Mutations in a minibinder against the nucleoside diphosphate kinase regulator

Target, the bacterial nucleoside diphosphate kinase regulator: MTLKTVASDEAPPIHITSADYDLVAELAIRLEAHNPKLSALILNEIDRAHIHETSDILPDIVAIGSEVTFADGINGAERTVTLVLPGQADIEKGRISVLTSVGAGLLGMRVGSTIEWPCPDGRPRTLTILRVTPSET

Starting binder: QIISYESLMREIEEAGKAVDNNVDIEKVARMVRIVMPNYEEFVEQHEHHHHHHHHEEEEEEERFIEKLIFFKLKRIMKRLEQKLEEQQQ

Predicted complex (target, then binder):
């Protein structure tokens, strides 16, 4: 799948905690040598983000550690993944690294948000975030 | 005078905690005014040393550290901006 393209000035800013901002910035800076395009995309997203304290951020916003359930807009199939740090990734267990195009696209999104990308049959595929379960409620 | 990474990071972490704990905007602004010159001096000192005395691995780690500090300062300044906008609304 292609990386989600975020129009910088036209898309709404994502929502991120101060703690996740600092963590993701460090990871993305370290990623630069290996994947400079993804590093730049992540750093640009957090640079324009609306920043919240952990006590103030709504629980329906995807953060590191969140379990995210989303629906495929074409067939309604529900899928659940957990957004994790790179060393914790495990596709068989549904753990997606924040340092992937999919993981970076989920970070800071809210329940009810829709993400679009092209699909092989030419129709746009939409994914709608249905539920977010924070880590350690 | 030489500004160490540890000293600069400590100043930045204190400013970050202040902004994160809803300390008033004026206090955070004063902390940033102290941190910014120290960060600028840190960058200048390491740029000068890079030309004369350092191995490539040390230069890469120093560049990583400068970038990390830069982004932490950007977050603090962004939070200040957000709080100022909230007061004007």
């Amino acid at each position: 799948m292609t990386l989600k393209t975020v129009a910088s000035d036209e898309a709404p800013p994502i929502h991120i905690t101060s703690a996740d901002y600092d963590l993701v910035a460090e990871l993305a800076i370290r990623l630069e040598a290996h994947n400079p395009k993804l590093s730049a995309l992540i750093l640009n997203e957090i640079d324009r983000a609306h920043i919240h304290e952990t006590s103030d951020i709504l629980p329906d916003i995807v953060a590191i550690g969140s379990e995210v359930t989303f629906a495929d807009g074409i067939n309604g199939a529900e899928r659940t993944v957990t957004l994790v740090l790179p060393g914790q990734a495990d596709i068989e267990k549904g753990r997606i690294s924040v340092l992937t195009s999919v993981g970076a696209g989920l970070l800071g999104m809210r329940v009810g948000s829709t993400i679009e990308w092209p699909c092989p049959d030419g129709r746009p595929r939409t994914l709608t975030i249905l539920r977010v379960t924070p880590s350690e409620t | 005078q030489i500004i160490s990474y540890e000293s600069l990071m400590r100043e930045i972490e204190e400013a970050g905690k202040a902004v994160d704990n809803n300390v008033d905007i004026e206090k955070v602004a004063r902390m940033v005014r102290i941190v910014m010159p120290n960060y600028e001096e840190f960058v200048e000192q390491h740029e000068h040393h890079h030309h004369h005395h350092h191995h490539e691995e040390e230069e890469e780690e120093e560049r990583f550290i400068e970038k990390l500090i830069f982004f932490k300062l950007k977050r603090i300044m962004k939070r200040l901006e957000q709080k100022l906008e909230e007061q004007q609304q």

All structures and binding outcomes here were computed rather than measured.

Step 1. The starting binder, the first reference, received S7Q+R75N+E81Q. On its third helix, R75 had touched target S18, Y21 and I51 and formed a salt bridge with target D22; S7 and E81 had no steady contacts. The predicted effect on binding was strongly unfavorable. N75 hydrogen-bonded to target S18 and D22 but gave up the salt bridge and the I51 contact, a possible cost that could not be separated from the other mutations.

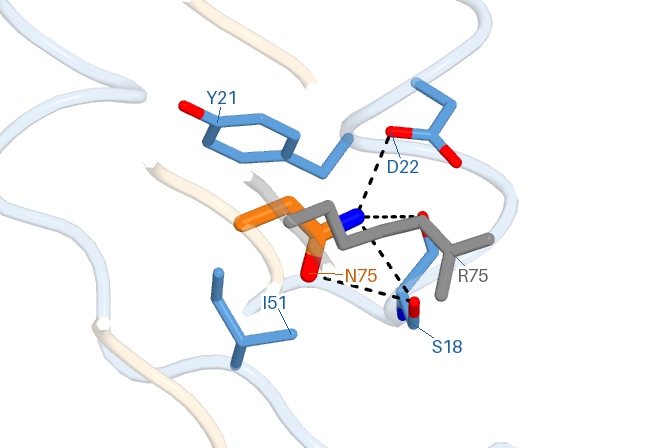
R75N beside target S18, Y21, D22 and I51, with the old side chain gray, the new one orange and target residues blue. These views use one predicted model apiece and draw its polar contacts as dashes; only those that persist from model to model count as bonds in the text.

Step 2. P37R+F71Y+R75N repeated the R75 mutation with different partners. Binder F71 had rested against target Y21 and L43, while P37, on the second helix, had no steady contact. In the model, the binder appeared better at binding, and it became the reference. Y71 lay across target A25, I29, L43 and I46, and binder K78 gained a hydrogen bond to the backbone of target A49. Since N75 made the same contacts as in step 1, wider coverage of this nonpolar patch was a plausible explanation.

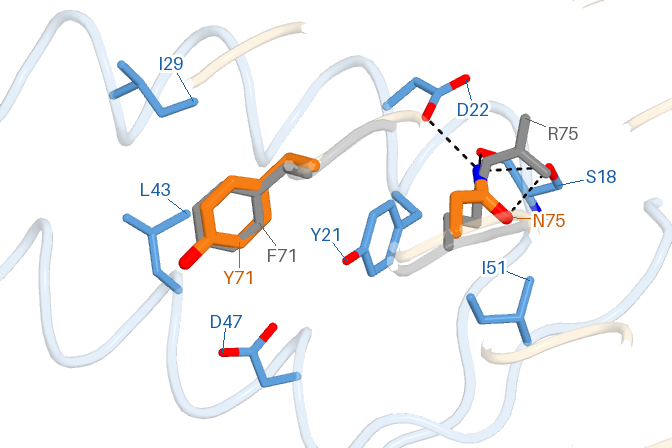
R75N and F71Y among target S18, Y21, D22, I29 and L43.

Step 3. K67R+L68V+N75T changed binder K67, which had paired with target E32; L68, which had touched target E26; and N75, the partner of target S18 and D22. The variant was predicted to be much less able to bind. R67 preserved the salt bridge, but V68 only grazed the target and T75 lost the hydrogen bonds. The two shorter side chains probably lacked the necessary reach.

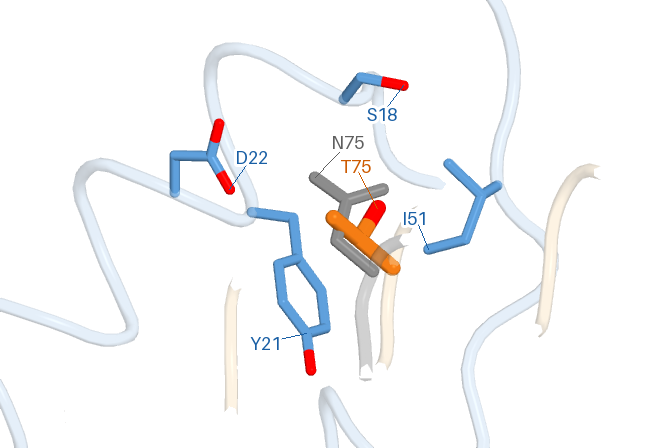
N75T beside target S18, Y21, D22 and I51.

Step 4. K67H+L68Y+Y71Q altered the binder's contacts with target E32, E26 and the nonpolar patch, respectively. Predicted binding went down sharply. The binder could not be placed reliably, so its new contacts were unknown, although a polar glutamine would be expected to cover the patch poorly.

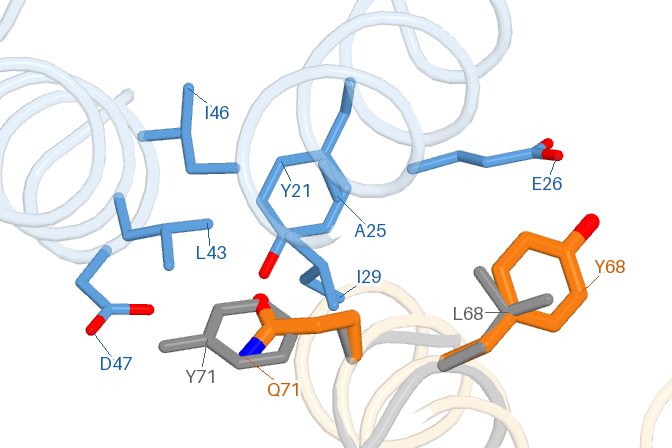
Y71Q and L68Y laid onto the reference pose, near target A25, E26, I29, L43 and I46.

Step 5. Y71Q+N75T+K78I replaced the binder's ring on the patch, its amide at target S18 and D22, and K78, which had hydrogen-bonded to the backbone of target D47 and A49. For the modelled complex, this was a strongly affinity-reducing change. No dependable arrangement emerged, perhaps because three anchors were disturbed at once.

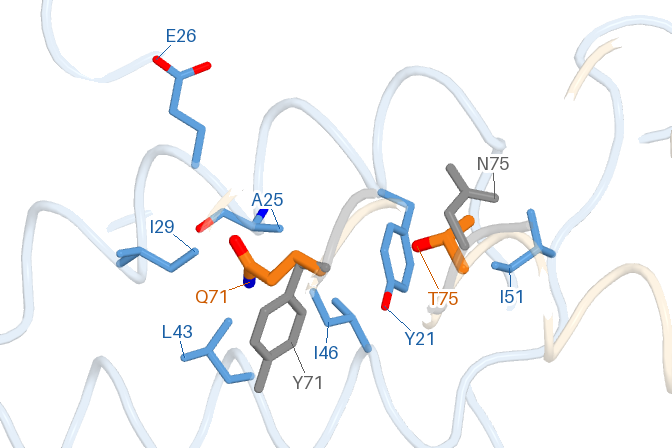
Y71Q and N75T superimposed on the reference pose, near target Y21, A25, I29, L43 and I51.

Step 6. D20E+L68K+R79Y involved binder D20, on the first helix near the like-charged target E53, along with L68 and R79, which had touched target E26 and I51, respectively. This binder was a far weaker predicted hit than the reference. Yet K68 formed a salt bridge with target E26, and Y79 hydrogen-bonded to target E53 while retaining I51. These contacts did not explain the decline.

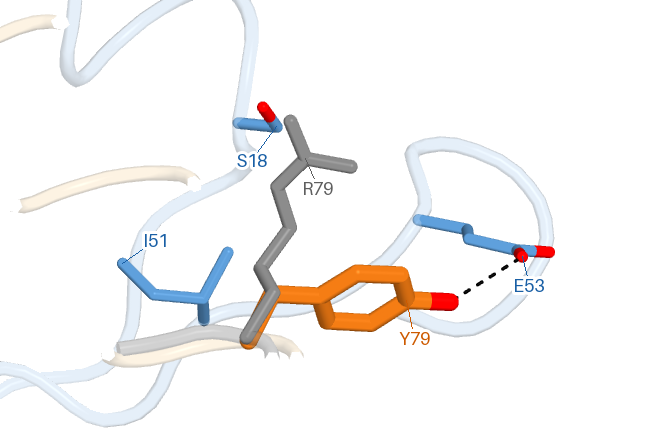
R79Y beside target S18, I51 and E53.

Step 7. F64Y+K67E+Y71F changed binder F64, which had lain against target E26, I29 and R30, together with the lysine paired with target E32 and the tyrosine on the patch. The computed verdict on binding was unfavorable. Y64 lost target E26, F71 lost target I46, and E67 put a negative charge beside target E32. Turning a salt bridge into a repulsion probably contributed.

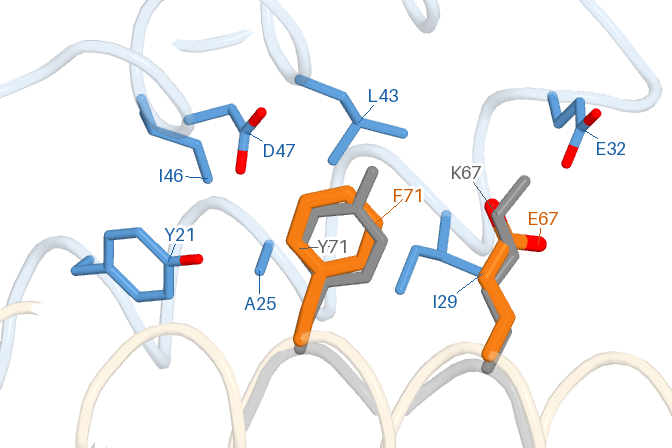
Y71F and K67E among target Y21, A25, I29, E32, L43 and I46.

Step 8. D20E+Y71S+N75V mutated the binder's acid near target E53, its ring on the patch and its amide at target S18 and D22. In the model, binding appeared worse. E20 stayed near target E53, S71 scarcely reached the surface, and V75 touched target Y21 and I51 without hydrogen bonds. Binder K78 also lost its bonds to the target backbone, suggesting that both packing and polar anchoring suffered.

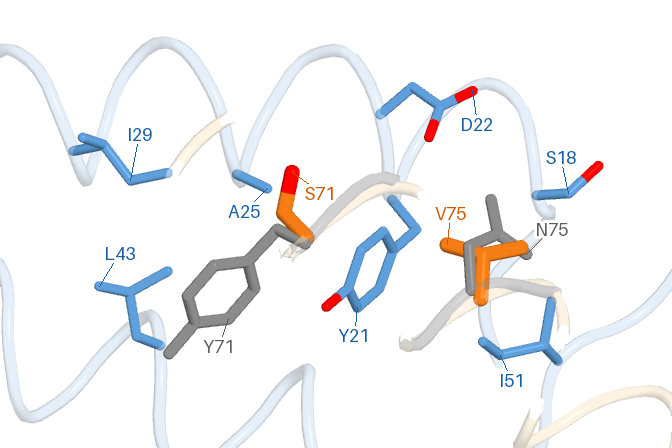
N75V and Y71S among target S18, Y21, D22, A25, I29 and I51.

Step 9. E11M+D20E+N75R restored arginine in place of the amide bonded to target S18 and D22, and lengthened the acid near target E53; binder E11 had no steady contact. The variant was predicted to be about as able to bind, and the reference stood. R75 regained the salt bridge to target D22 and the contact with I51, while binder K78 lost its bonds to the target backbone. Gains and losses may have cancelled.

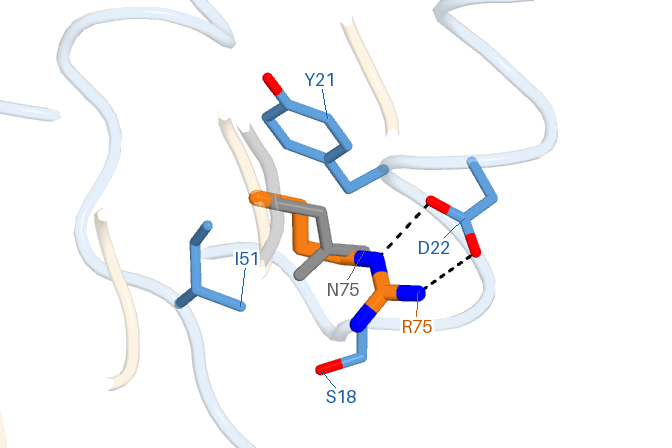
N75R beside target S18, Y21, D22 and I51.

Step 10. F64Y+Y71L+K72V changed the binder's two rings flanking target I29, plus K72, which had only brushed target D22. Predicted binding fell steeply. The modelled placement was too uncertain to assign contacts, but leucine may have been too small to stand in for tyrosine.

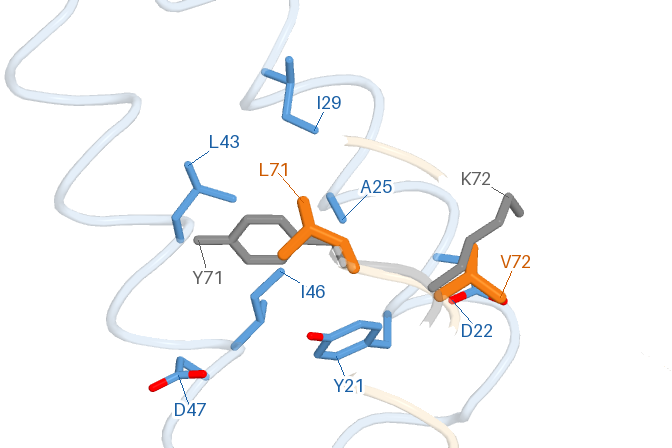
Y71L and K72V near target D22, A25, I29, L43 and I46.

Step 11. D20A+K27I+H46A replaced the binder's acid near target E53 and two second-helix residues without steady contacts. For the modelled complex, the change was affinity-enhancing, and all three mutations joined the reference. A20 hardly touched the target, but binder R79 gained a salt bridge with target E53 and binder Q82 settled against target I51. Removing the acid probably eased repulsion and freed R79 to pair, although the other mutations may have contributed.

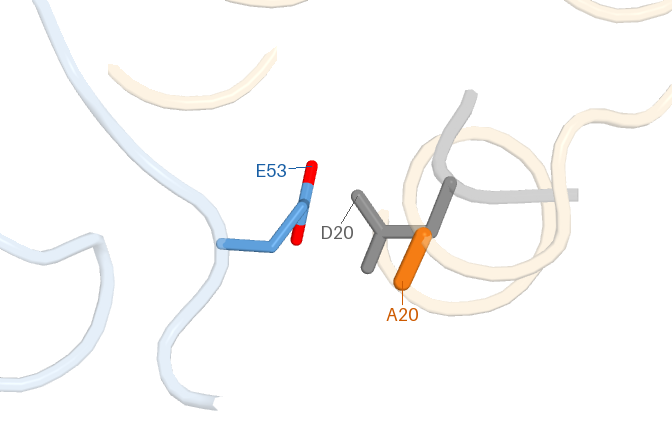
D20A beside target E53.

Step 12. A20R+L68E+R79A changed binder A20, near target E53; L68, against target E26; and R79, which had engaged target S18, I51 and E53. This binder was a much weaker predicted hit than the reference. No reliable complex resulted. Alanine could not supply the arginine's salt bridge, and E68 may have repelled target E26.

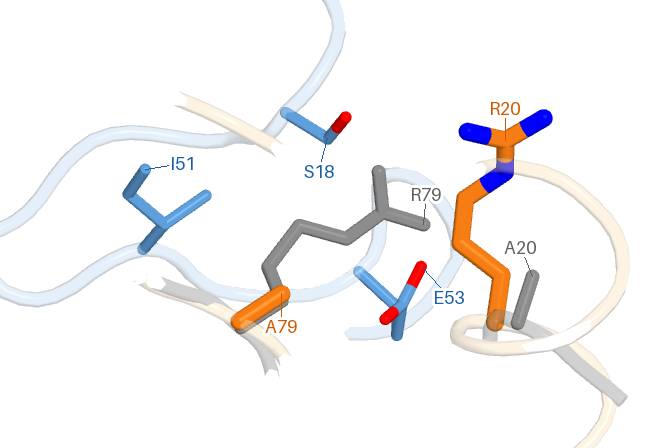
R79A and A20R laid onto the reference pose, near target S18, I51 and E53.

Step 13. Y71M+R79Y+Q82N replaced the binder's ring on the patch, its arginine paired with target E53, and Q82, which had touched target H50 and hydrogen-bonded to the I51 backbone. The predicted effect was strongly unfavorable. New contacts could not be established, but losing a ring, a charge and some reach plausibly weakened several sites together.

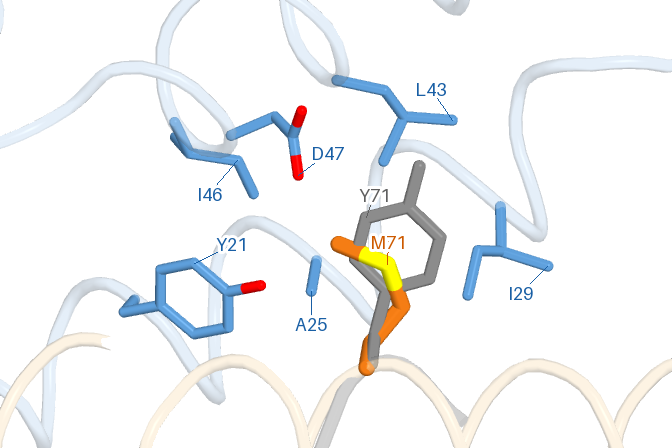
Y71M near target Y21, A25, I29, L43 and I46.

Step 14. A20D+K72Y+K78H changed two binder residues that had grazed target E53 and D22, and the lysine bonded to the backbone of target D47 and A49. In the model, the binder appeared worse at binding. Y72 rested on target D22, H78 kept only target I51, and D20 again faced target E53, whose salt bridge to binder R79 vanished. This mirrored step 11, though the lost backbone bonds could also have been responsible.

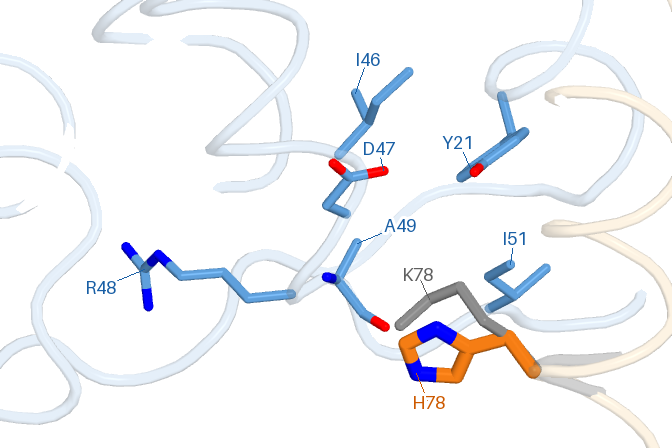
K78H near target D47, R48, A49 and I51.

Step 15. I12V+E60A+K72M altered two binder residues without steady contacts and the lysine at the fringe of target D22. The variant was predicted to bind about equally well and was not carried forward. M72 remained marginal, while binder F64 gained target E26 and binder Y71 lost target I29. A charge at position 72 therefore seemed dispensable.

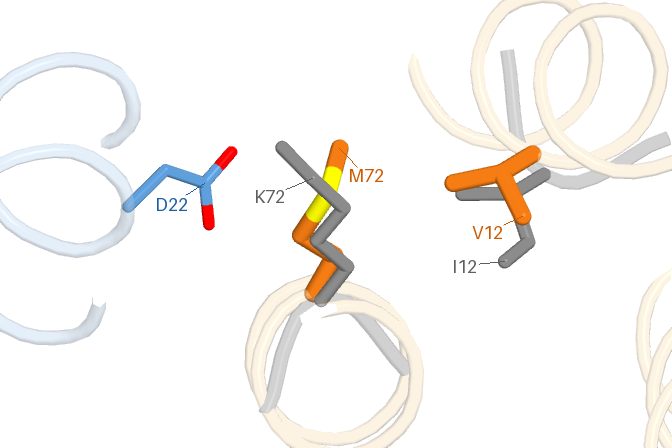
K72M and I12V, with target D22.

Step 16. K67R+K72I+K78F replaced three binder lysines, which had respectively paired with target E32, skimmed D22 and bonded to the D47 and A49 backbone. Predicted binding dropped greatly, leaving no trustworthy pose. Phenylalanine's side chain cannot donate hydrogen bonds, so the loss of K78 was a reasonable suspect.

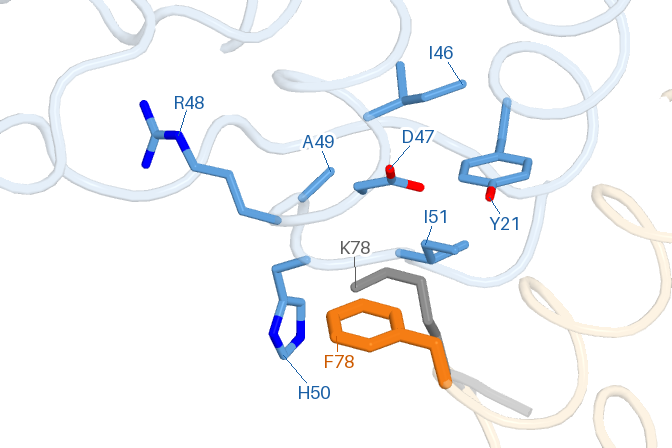
K78F superimposed on the reference pose, near target D47, A49, H50 and I51.

Step 17. Y71E+K72P+K83I changed the binder's ring on the patch and two lysines in slight contact with target D22 and E53. For the modelled complex, this was a strongly affinity-reducing change, and the binder's position was unresolved. A carboxylate probably suited the nonpolar patch poorly, and proline may have distorted the binding helix.

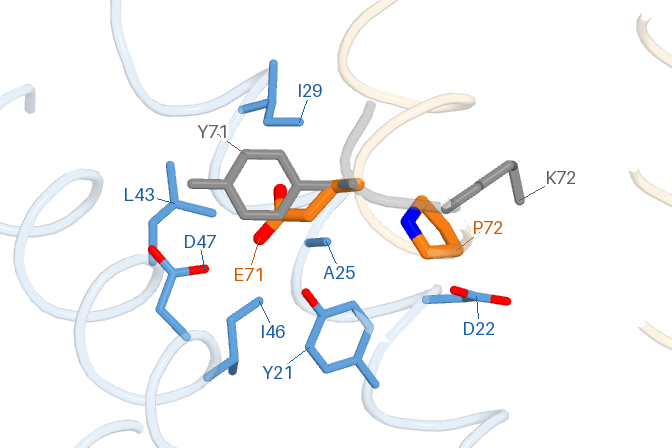
Y71E and K72P laid onto the reference pose, near target D22, A25, I29, L43 and I46.

Step 18. V19T+L68I+N75S changed binder V19, which had grazed target E53; L68, against target E26; and N75, bonded to target S18 and D22. This binder was a far weaker predicted hit than the reference. T19 made no steady contact, I68 added target I29, and S75 kept only target Y21. Binder Y71, K78 and R79 lost contacts with target I46, A49 and S18, respectively, suggesting that the missing amide bonds had helped seat the helix.

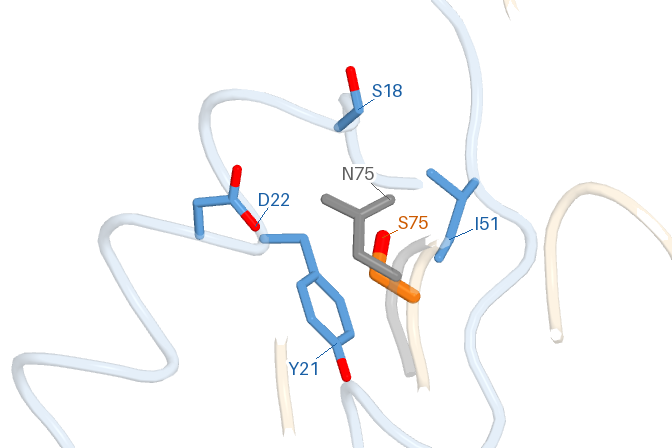
N75S beside target S18, Y21, D22 and I51.

The best design came from step 11. It carried D20A+K27I+P37R+H46A+F71Y+R75N and was predicted to bind far better than the starting binder, through a confidently modelled interface.

Final binder: QIISYESLMREIEEAGKAVANNVDIEIVARMVRIVMRNYEEFVEQAEHHHHHHHHEEEEEEERFIEKLIFYKLKNIMKRLEQKLEEQQQ

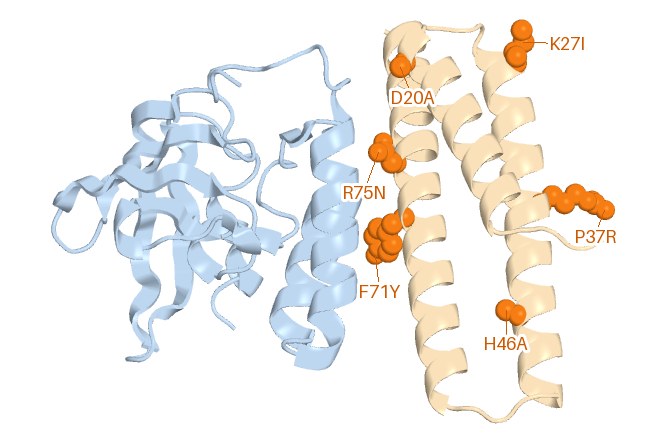
The final complex, with the target pale blue, the binder pale orange and side chains that differ from the start as orange spheres.

The predictions favored an interface carried by the binder's third helix, although each preference was inferred from mutations made in threes. At its center, they favored tyrosine at position 71, spread over target A25, I29, L43 and I46, with nonpolar F64 and L68 covering target I29, R30 and E26. Position 75 called for a side chain able to bond with target D22, either asparagine or arginine.

Around this center, the favored binder matched acids with positive charges: K67 with target E32, the never-mutated K74 with target D47, and R79 with target E53. Its long hydrogen-bonding side chains, K78 and Q82, held the target backbone, and position 20 was small and neutral. The predictions argued against binder acids facing target E32 or E53, nonaromatic residues at 71, serine, threonine or valine at 75, and the loss of K78 or R79.